How does a binder grip a surface that is greasy in the middle and charged around the edges? That is the problem posed by this DUF317 domain-containing protein from Streptomyces, whose strands display nonpolar and aromatic side chains beside loops bearing arginines and acidic residues.

Target sequence: MTVELSSAGFRTTTERLRLHDWLLGPGQATEVIDAFPAANGDFHFIVDDRADTHIASADGRFYLGHFPAGRPGAEREGWVLAVTGTARTPGYKIVFDPDTPARLVARTVSEVLATAERL

The starting design, a 94-residue minibinder: MKKYKKFIEELEKLHKKYNSFLDIDYDEDGDVADIILVIPGVGFVIILADEDGMEAEIYDLKNDKKIVLKLDEEEAKKLLEFIEEKLKEWRENN

Structure prediction before any mutation:
């Protein structure tokens, strides 16, 4: 009988999924802010009179809105990420619920910022 | 609110023609509540609408300015013309 096998060697797929924390916790909106480059000038960060936050690239193609209380008529839109298209390539929109863990929004932002020039 | 119908239709035409970002939210009664749109090369616009009218907050990022406009029929037409001009300029370079 062998007893040195790692727990990974004895775990089924179901067991591995039970150990997974799907919920991640809510995090803080500042985790999203921290995903942007520290150098000012590439992005504008604006908090409006409604306490909503708007982040836009200096060239006007990237937009991220944070709506802590939701938008009028659309309370489930906590974050709205938008990239403007070109004549050749359509733009896109990603909407996150208010309960979306901030780290997931931040990683999405990081992915968009890191790969935008590959196309 | 029916008085905004033409303005909304024109914005939607610009969005479709130029692949720009336009997001229109409606309240529970089906009336326009707010609009977010992006003007490439300029910034973005937030429009808030209620029974008293529409008010646009234009964030001009190039000049670091915020412009607030009450949108009567004439100002709404001017805003649409400005938006189309900038979208057309951007399309010609992209």
């Amino acid at each position: 009988m062998t007893v040195e096998l790692s727990s990974a060697g004895f775990r089924t797929t179901t067991e591995r999924l039970r150990l997974h924390d799907w919920l991640l916790g809510p995090g803080q909106a500042t985790e999203v802010i921290d995903a942007f480059p520290a150098a000012n000038g590439d992005f504008h960060f604006i908090v409006d009179d409604r306490a909503d936050t708007h982040i836009a690239s200096a060239d006007g193609r990237f937009y991220l809105g944070h709506f802590p209380a939701g938008r009028p008529g659309a309370e489930r839109e906590g974050w709205v990420l938008a990239v403007t298209g070109t004549a050749r390539t359509p733009g896109y929109k990603i909407v996150f619920d208010p309960d979306t863990p901030a780290r997931l929004v931040a990683r999405t932002v990081s992915e968009v910022l890191a790969t935008a020039e590959r196309l | 609110m029916k008085k905004y119908k033409k303005f909304i239709e024109e914005l939607e035409k610009l969005h479709k023609k130029y692949n720009s970002f336009l997001d229109i939210d409606y309240d529970e009664d089906g009336d326009v509540a707010d609009i977010i749109l992006v003007i490439p090369g300029v910034g973005f616009v937030i429009i808030l609408a209620d029974e008293d009218g529409m008010e646009a907050e234009i964030y001009d990022l190039k000049n670091d300015k915020k412009i607030v406009l009450k949108l009567d029929e004439e100002e709404a037409k001017k805003l649409l013309e400005f938006i189309e001009e900038k979208l057309k300029e951007w399309r010609e370079n992209n």

All structures and outcomes here are computed, with each mutation's effect inferred from a predicted complex rather than measured. Each variant is compared with the reference, the best design so far.

## Leucine at 38

What happens with leucine in place of Val38, on the binder's second strand?

Result: The modelled interaction gets much stronger. Valine packs against the target's Tyr63 alone, while leucine also reaches Ala82, and binder Pro40 and Leu61 pick up contacts too. The extra carbon probably fills a nonpolar space more completely. This variant becomes the reference.

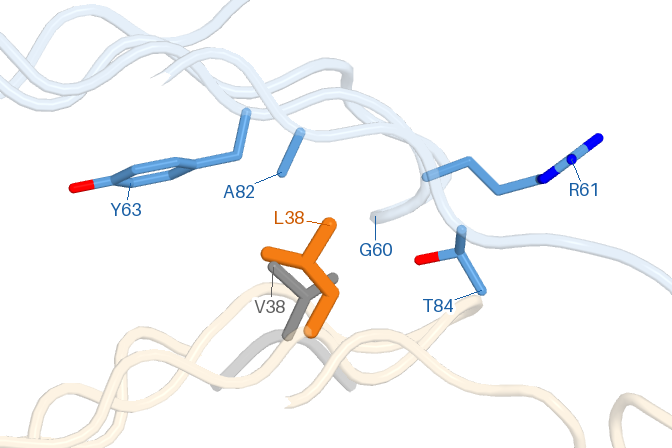
Leucine in place of Val38 near target Tyr63 and Ala82, with the old side chain gray, the new one orange and target residues blue. In every panel, a dashed line is a polar contact in that particular model; only those that persist from model to model count as bonds in the text.

## Methionine at 21

How does methionine in place of Phe21 fare on the first strand?

Result: The predicted effect is neutral. Both side chains lie against target Ala82 and Thr84, and methionine trades Lys93 for Val83, Gly91 and Tyr92. A flexible nonpolar chain apparently serves as well as a ring. Phe21 stays.

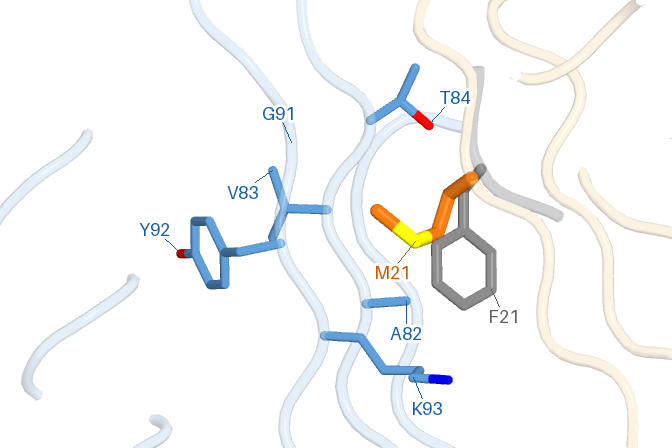
Methionine in place of Phe21, with target Ala82, Thr84, Tyr92 and Lys93.

## Asparagine at 38

What about asparagine in place of Leu38, similar in size but polar?

Result: The predicted effect is strongly negative. Asparagine hydrogen-bonds to the target's Thr84 and the backbone of Gly60 and Arg61, but gives up the packing on Tyr63 and Ala82. Those bonds probably do little more than replace the amide's bonds to water. Leucine remains.

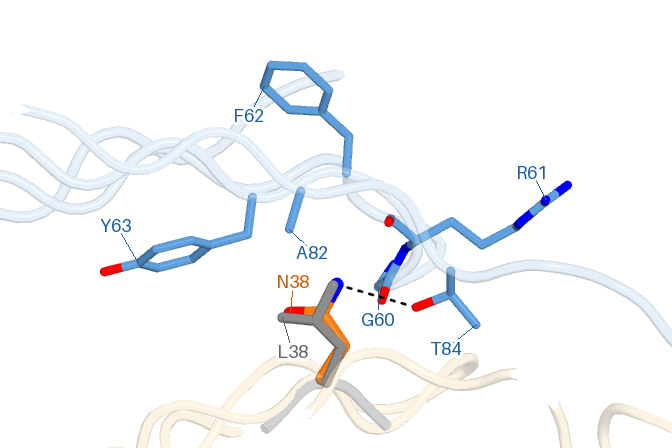
Asparagine in place of Leu38, with target Gly60, Arg61, Tyr63 and Thr84.

## Lysine at 25

Lysine in place of Asp25 reverses a charge on the first strand. What follows?

Result: The modelled interaction gets stronger. Aspartate forms a salt bridge with target Arg71 but sits near the negative Glu77. Lysine pairs with Glu77 and lies along Arg71, Gly73 and Ala74, though it brings positive charge near Arg71 and Lys93. The gain could come from the new contacts or from removing the acid. The reference now carries Leu38 and Lys25.

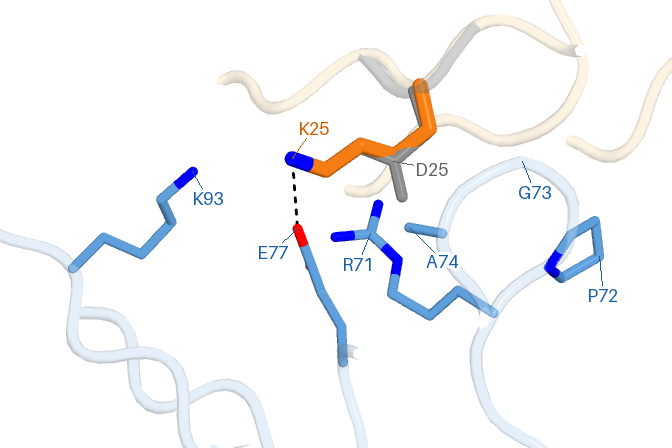
Lysine in place of Asp25, with target Arg71, Gly73, Ala74 and Glu77.

## Asparagine at 61

What does asparagine in place of Leu61 do in a binder loop?

Result: The modelled interaction weakens. Leucine rests on the target's His44 and Ala56. Asparagine keeps His44, touches Ala58 and adds hydrogen bonds to His44 and the Ser57 backbone, but leaves Ala56. Nonpolar cover seems to be worth more here, and Leu61 is kept.

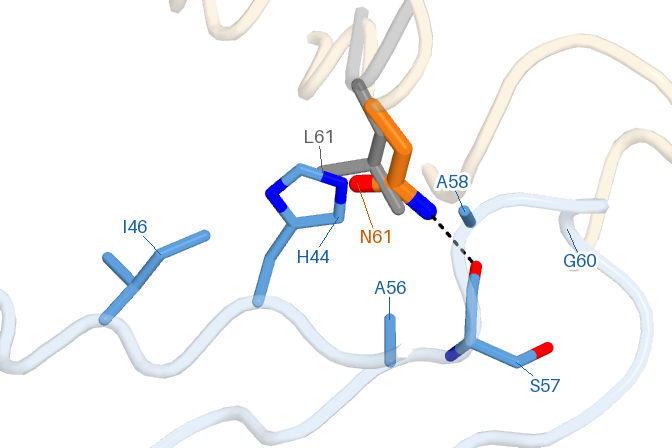
Asparagine in place of Leu61, with target His44, Ala56, Ser57 and Ala58.

## Lysine at 57

On the fourth strand, what comes of lysine in place of Glu57?

Result: The prediction is essentially unchanged. Glutamate pairs with target Arg50 while lying close to Asp48, and lysine pairs with Asp49 instead. This patch offers a partner for either charge, which may explain the tie. Glu57 stays.

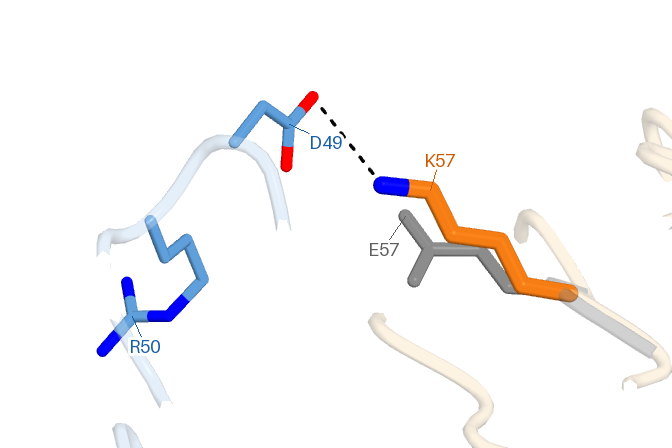
Lysine in place of Glu57, with target Asp49 and Arg50.

## Isoleucine at 34

How does the second strand respond to isoleucine in place of Asp34?

Result: The modelled interaction gets far weaker. Aspartate makes a salt bridge with the target's Arg71 and packs against both it and Pro72, whereas isoleucine only grazes Arg71. Binder Phe21 also loses its hold on Thr84. The ion pair probably helps seat this edge of the sheet, so the reference keeps Asp34.

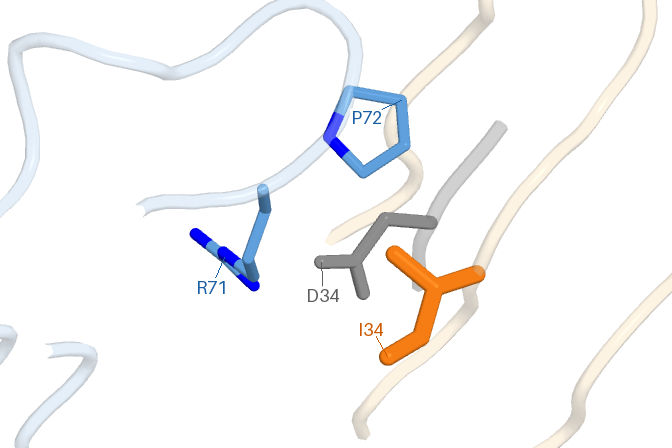
Isoleucine in place of Asp34, with target Arg71 and Pro72.

## Isoleucine at 25

What should we expect from isoleucine in place of Lys25?

Result: There is no appreciable predicted effect. Isoleucine still lies against target Arg71, Gly73 and Ala74, with neither the salt bridge to Glu77 nor the nearby like charges. That bridge therefore looks dispensable, although Lys25 remains in the reference.

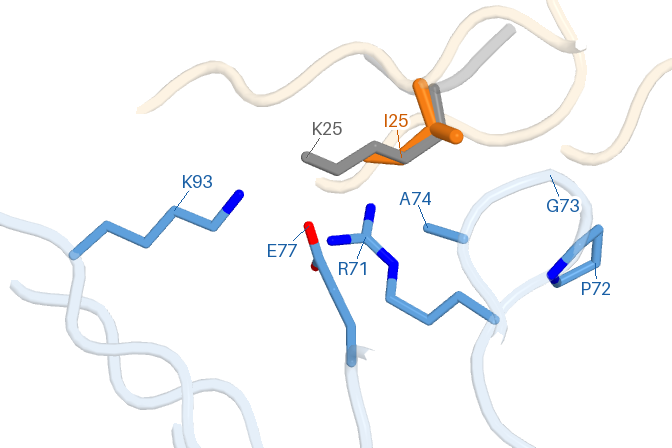
Isoleucine in place of Lys25, with target Arg71, Gly73, Ala74 and Glu77.

## Tyrosine at 44

Tyrosine in place of Phe44 adds one hydroxyl on the third strand. What does it do?

Result: The predicted effect is negative. Phenylalanine nestles among the target's Ile46, His54, Ala56 and Tyr63. Tyrosine loses Ile46 and gains no hydrogen bond to the target, suggesting that this site accommodates the hydroxyl poorly. Phe44 is retained.

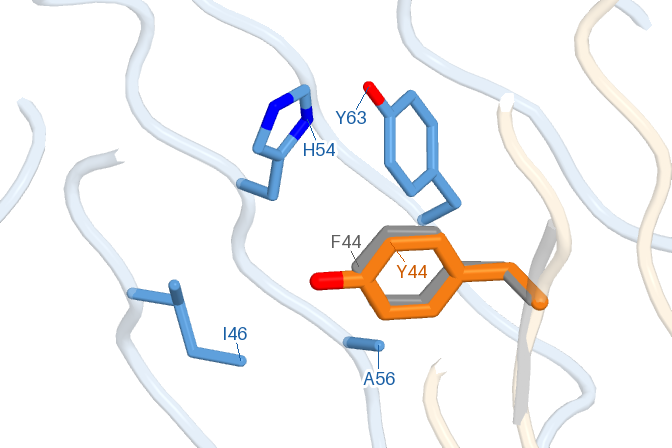
Tyrosine in place of Phe44, with target Ile46, His54, Ala56 and Tyr63.

## Tyrosine at 38

And if we put tyrosine in place of Leu38?

Result: The modelled interaction holds about level. The binder shifts, however: tyrosine meets target Ala56 and Gly60, away from leucine's partners Tyr63, Ala82 and Thr84. Binder Phe21 moves onto Tyr63, and Asn19 swaps its hydrogen bonds to Gly85 and Thr86 for one to Thr84. The ring seems to be accommodated by rearrangement, so the tie does not show that it fits the same space. Leu38 stays.

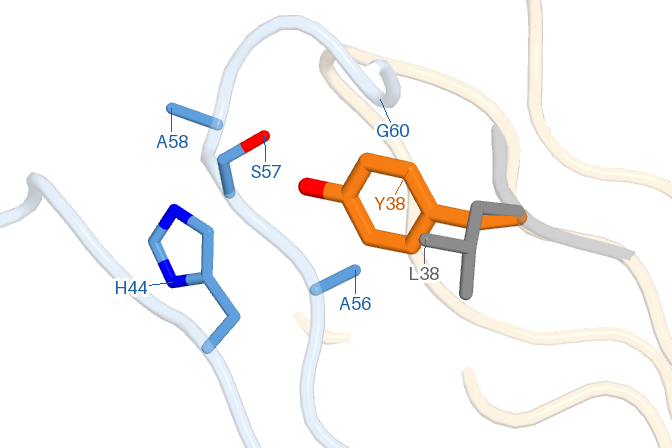
Tyrosine in place of Leu38 near target Ala56 and Gly60, with the old binder laid onto the new pose.

## Asparagine at 25

Where does asparagine in place of Lys25 leave us?

Result: The prediction hardly moves. Asparagine merely brushes the target's Arg71, Pro72, Ala74 and Glu77, so lysine's packing looks dispensable too. With lysine, isoleucine and asparagine all comparable, the earlier gain most likely comes from removing aspartate's charge near Glu77. The reference is unchanged.

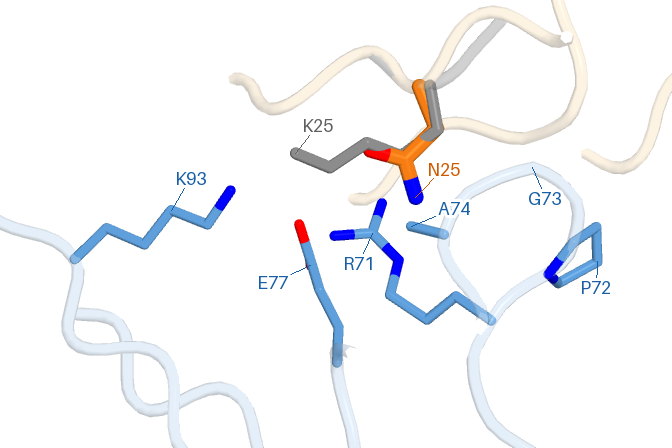
Asparagine in place of Lys25, with target Arg71, Pro72, Ala74 and Glu77.

## Histidine at 41

What is the effect of histidine in place of Gly41, in the loop after the second strand?

Result: The predicted effect is negligible. Either residue makes a backbone-to-backbone hydrogen bond with target Asp59, which needs no particular side chain. Elsewhere, binder Asn19 and Phe21 lose contacts while Asn94 gains one. Gly41 stays.

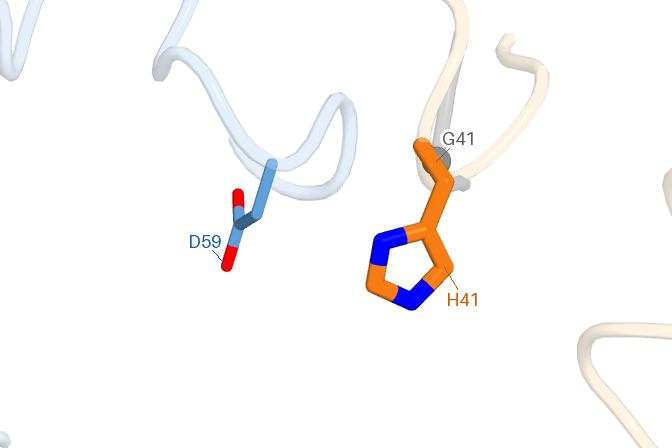
Histidine in place of Gly41, with target Asp59.

## Methionine at 44

How does methionine in place of Phe44 compare?

Result: The modelled interaction weakens sharply. Methionine touches the same target residues, Ile46, His54, Ala56 and Tyr63, so its own contacts do not explain the drop. Further off, binder Phe21 leaves Thr84 and Lys93 for Tyr63. Perhaps the rigid, hydroxyl-free ring holds the interface in register, and the reference keeps it.

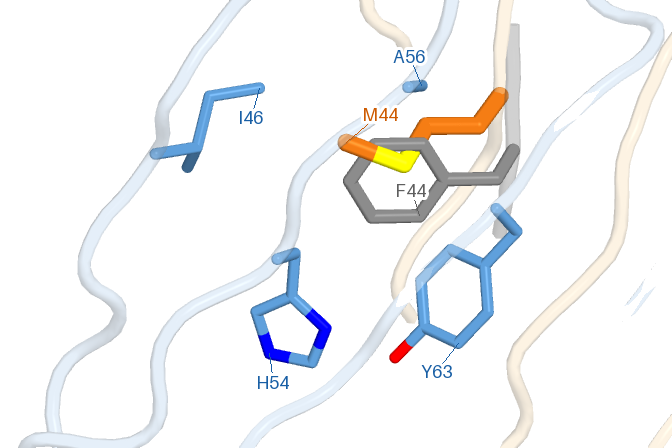
Methionine in place of Phe44, with target Ile46, His54, Ala56 and Tyr63.

## Valine at 38

With Lys25 now present, what happens with valine in place of Leu38?

Result: The predicted effect is large and negative. Valine retains target Tyr63 but falls short of Ala82 and Thr84, and binder Phe21 loses Thr84 as well. This mirrors the first variant and supports the idea that reach matters here. Leucine is kept.

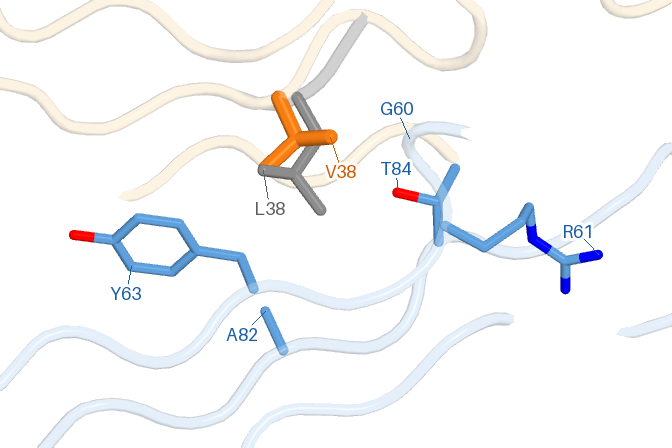
Valine in place of Leu38, with target Tyr63, Ala82 and Thr84.

## Methionine at 43

What does methionine in place of Gly43 bring to the third strand?

Result: The modelled interaction becomes much weaker. Glycine scarcely meets target Gly60, while methionine packs against Ile46 and His54, which are partners of binder Phe44 in the reference. Binder Phe21 again leaves Thr84 and Lys93. The added bulk probably disturbs the existing fit, so Gly43 remains.

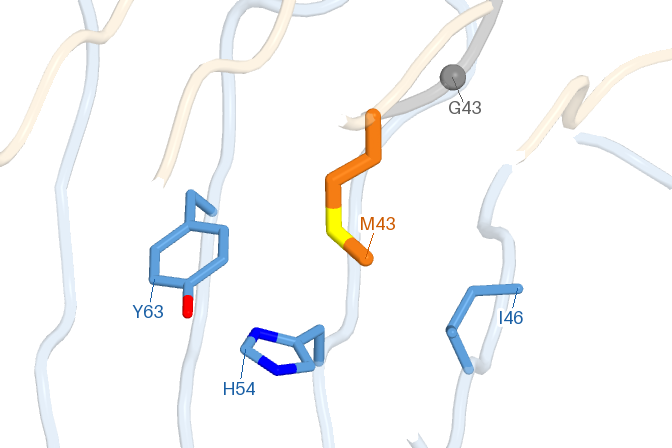
Methionine in place of Gly43 near target Ile46, His54 and Tyr63, with the old binder laid onto the new pose.

## Glutamate at 27

What changes with glutamate in place of Asp27, in the loop after the first strand?

Result: The modelled interaction stays much the same. Both acids only skim the target's Gly73, and the extra methylene finds no new partner. Asp27 stays.

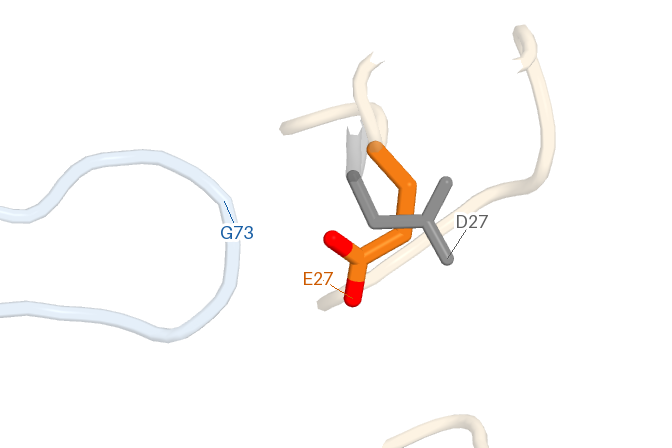
Glutamate in place of Asp27, with target Gly73.

## What does this target want?

The best design carries two mutations, leucine in place of Val38 and lysine in place of Asp25. Its interface is confidently modelled, and its predicted interaction is much stronger than that of the start.

Final sequence: MKKYKKFIEELEKLHKKYNSFLDIKYDEDGDVADIILLIPGVGFVIILADEDGMEAEIYDLKNDKKIVLKLDEEEAKKLLEFIEEKLKEWRENN

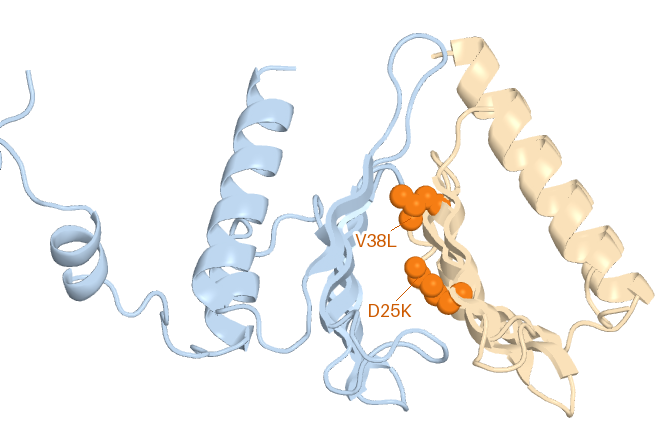
The whole final complex, with the target pale blue, the binder pale orange and the mutated side chains Lys25 and Leu38 as orange spheres.

The predictions favor a closely fitted nonpolar centre. Binder position 38 does best with leucine reaching target Tyr63, Ala82 and Thr84, and tyrosine matches it only in a shifted pose. Position 44 prefers phenylalanine among target Ile46, His54, Ala56 and Tyr63, and position 61 prefers leucine against His44 and Ala56. Position 21 accepts phenylalanine or methionine.

At the edge, the predictions favor binder Asp34 paired with target Arg71, and a neutral or positive residue at position 25, near target Glu77. Positions 27, 41 and 57 tolerate the mutations tried.

They argue against valine at 38, asparagine at 38 or 61, tyrosine or methionine at 44, bulk at 43, isoleucine at 34 and aspartate at 25. In these models, extra hydrogen bonds do not make up for lost nonpolar packing.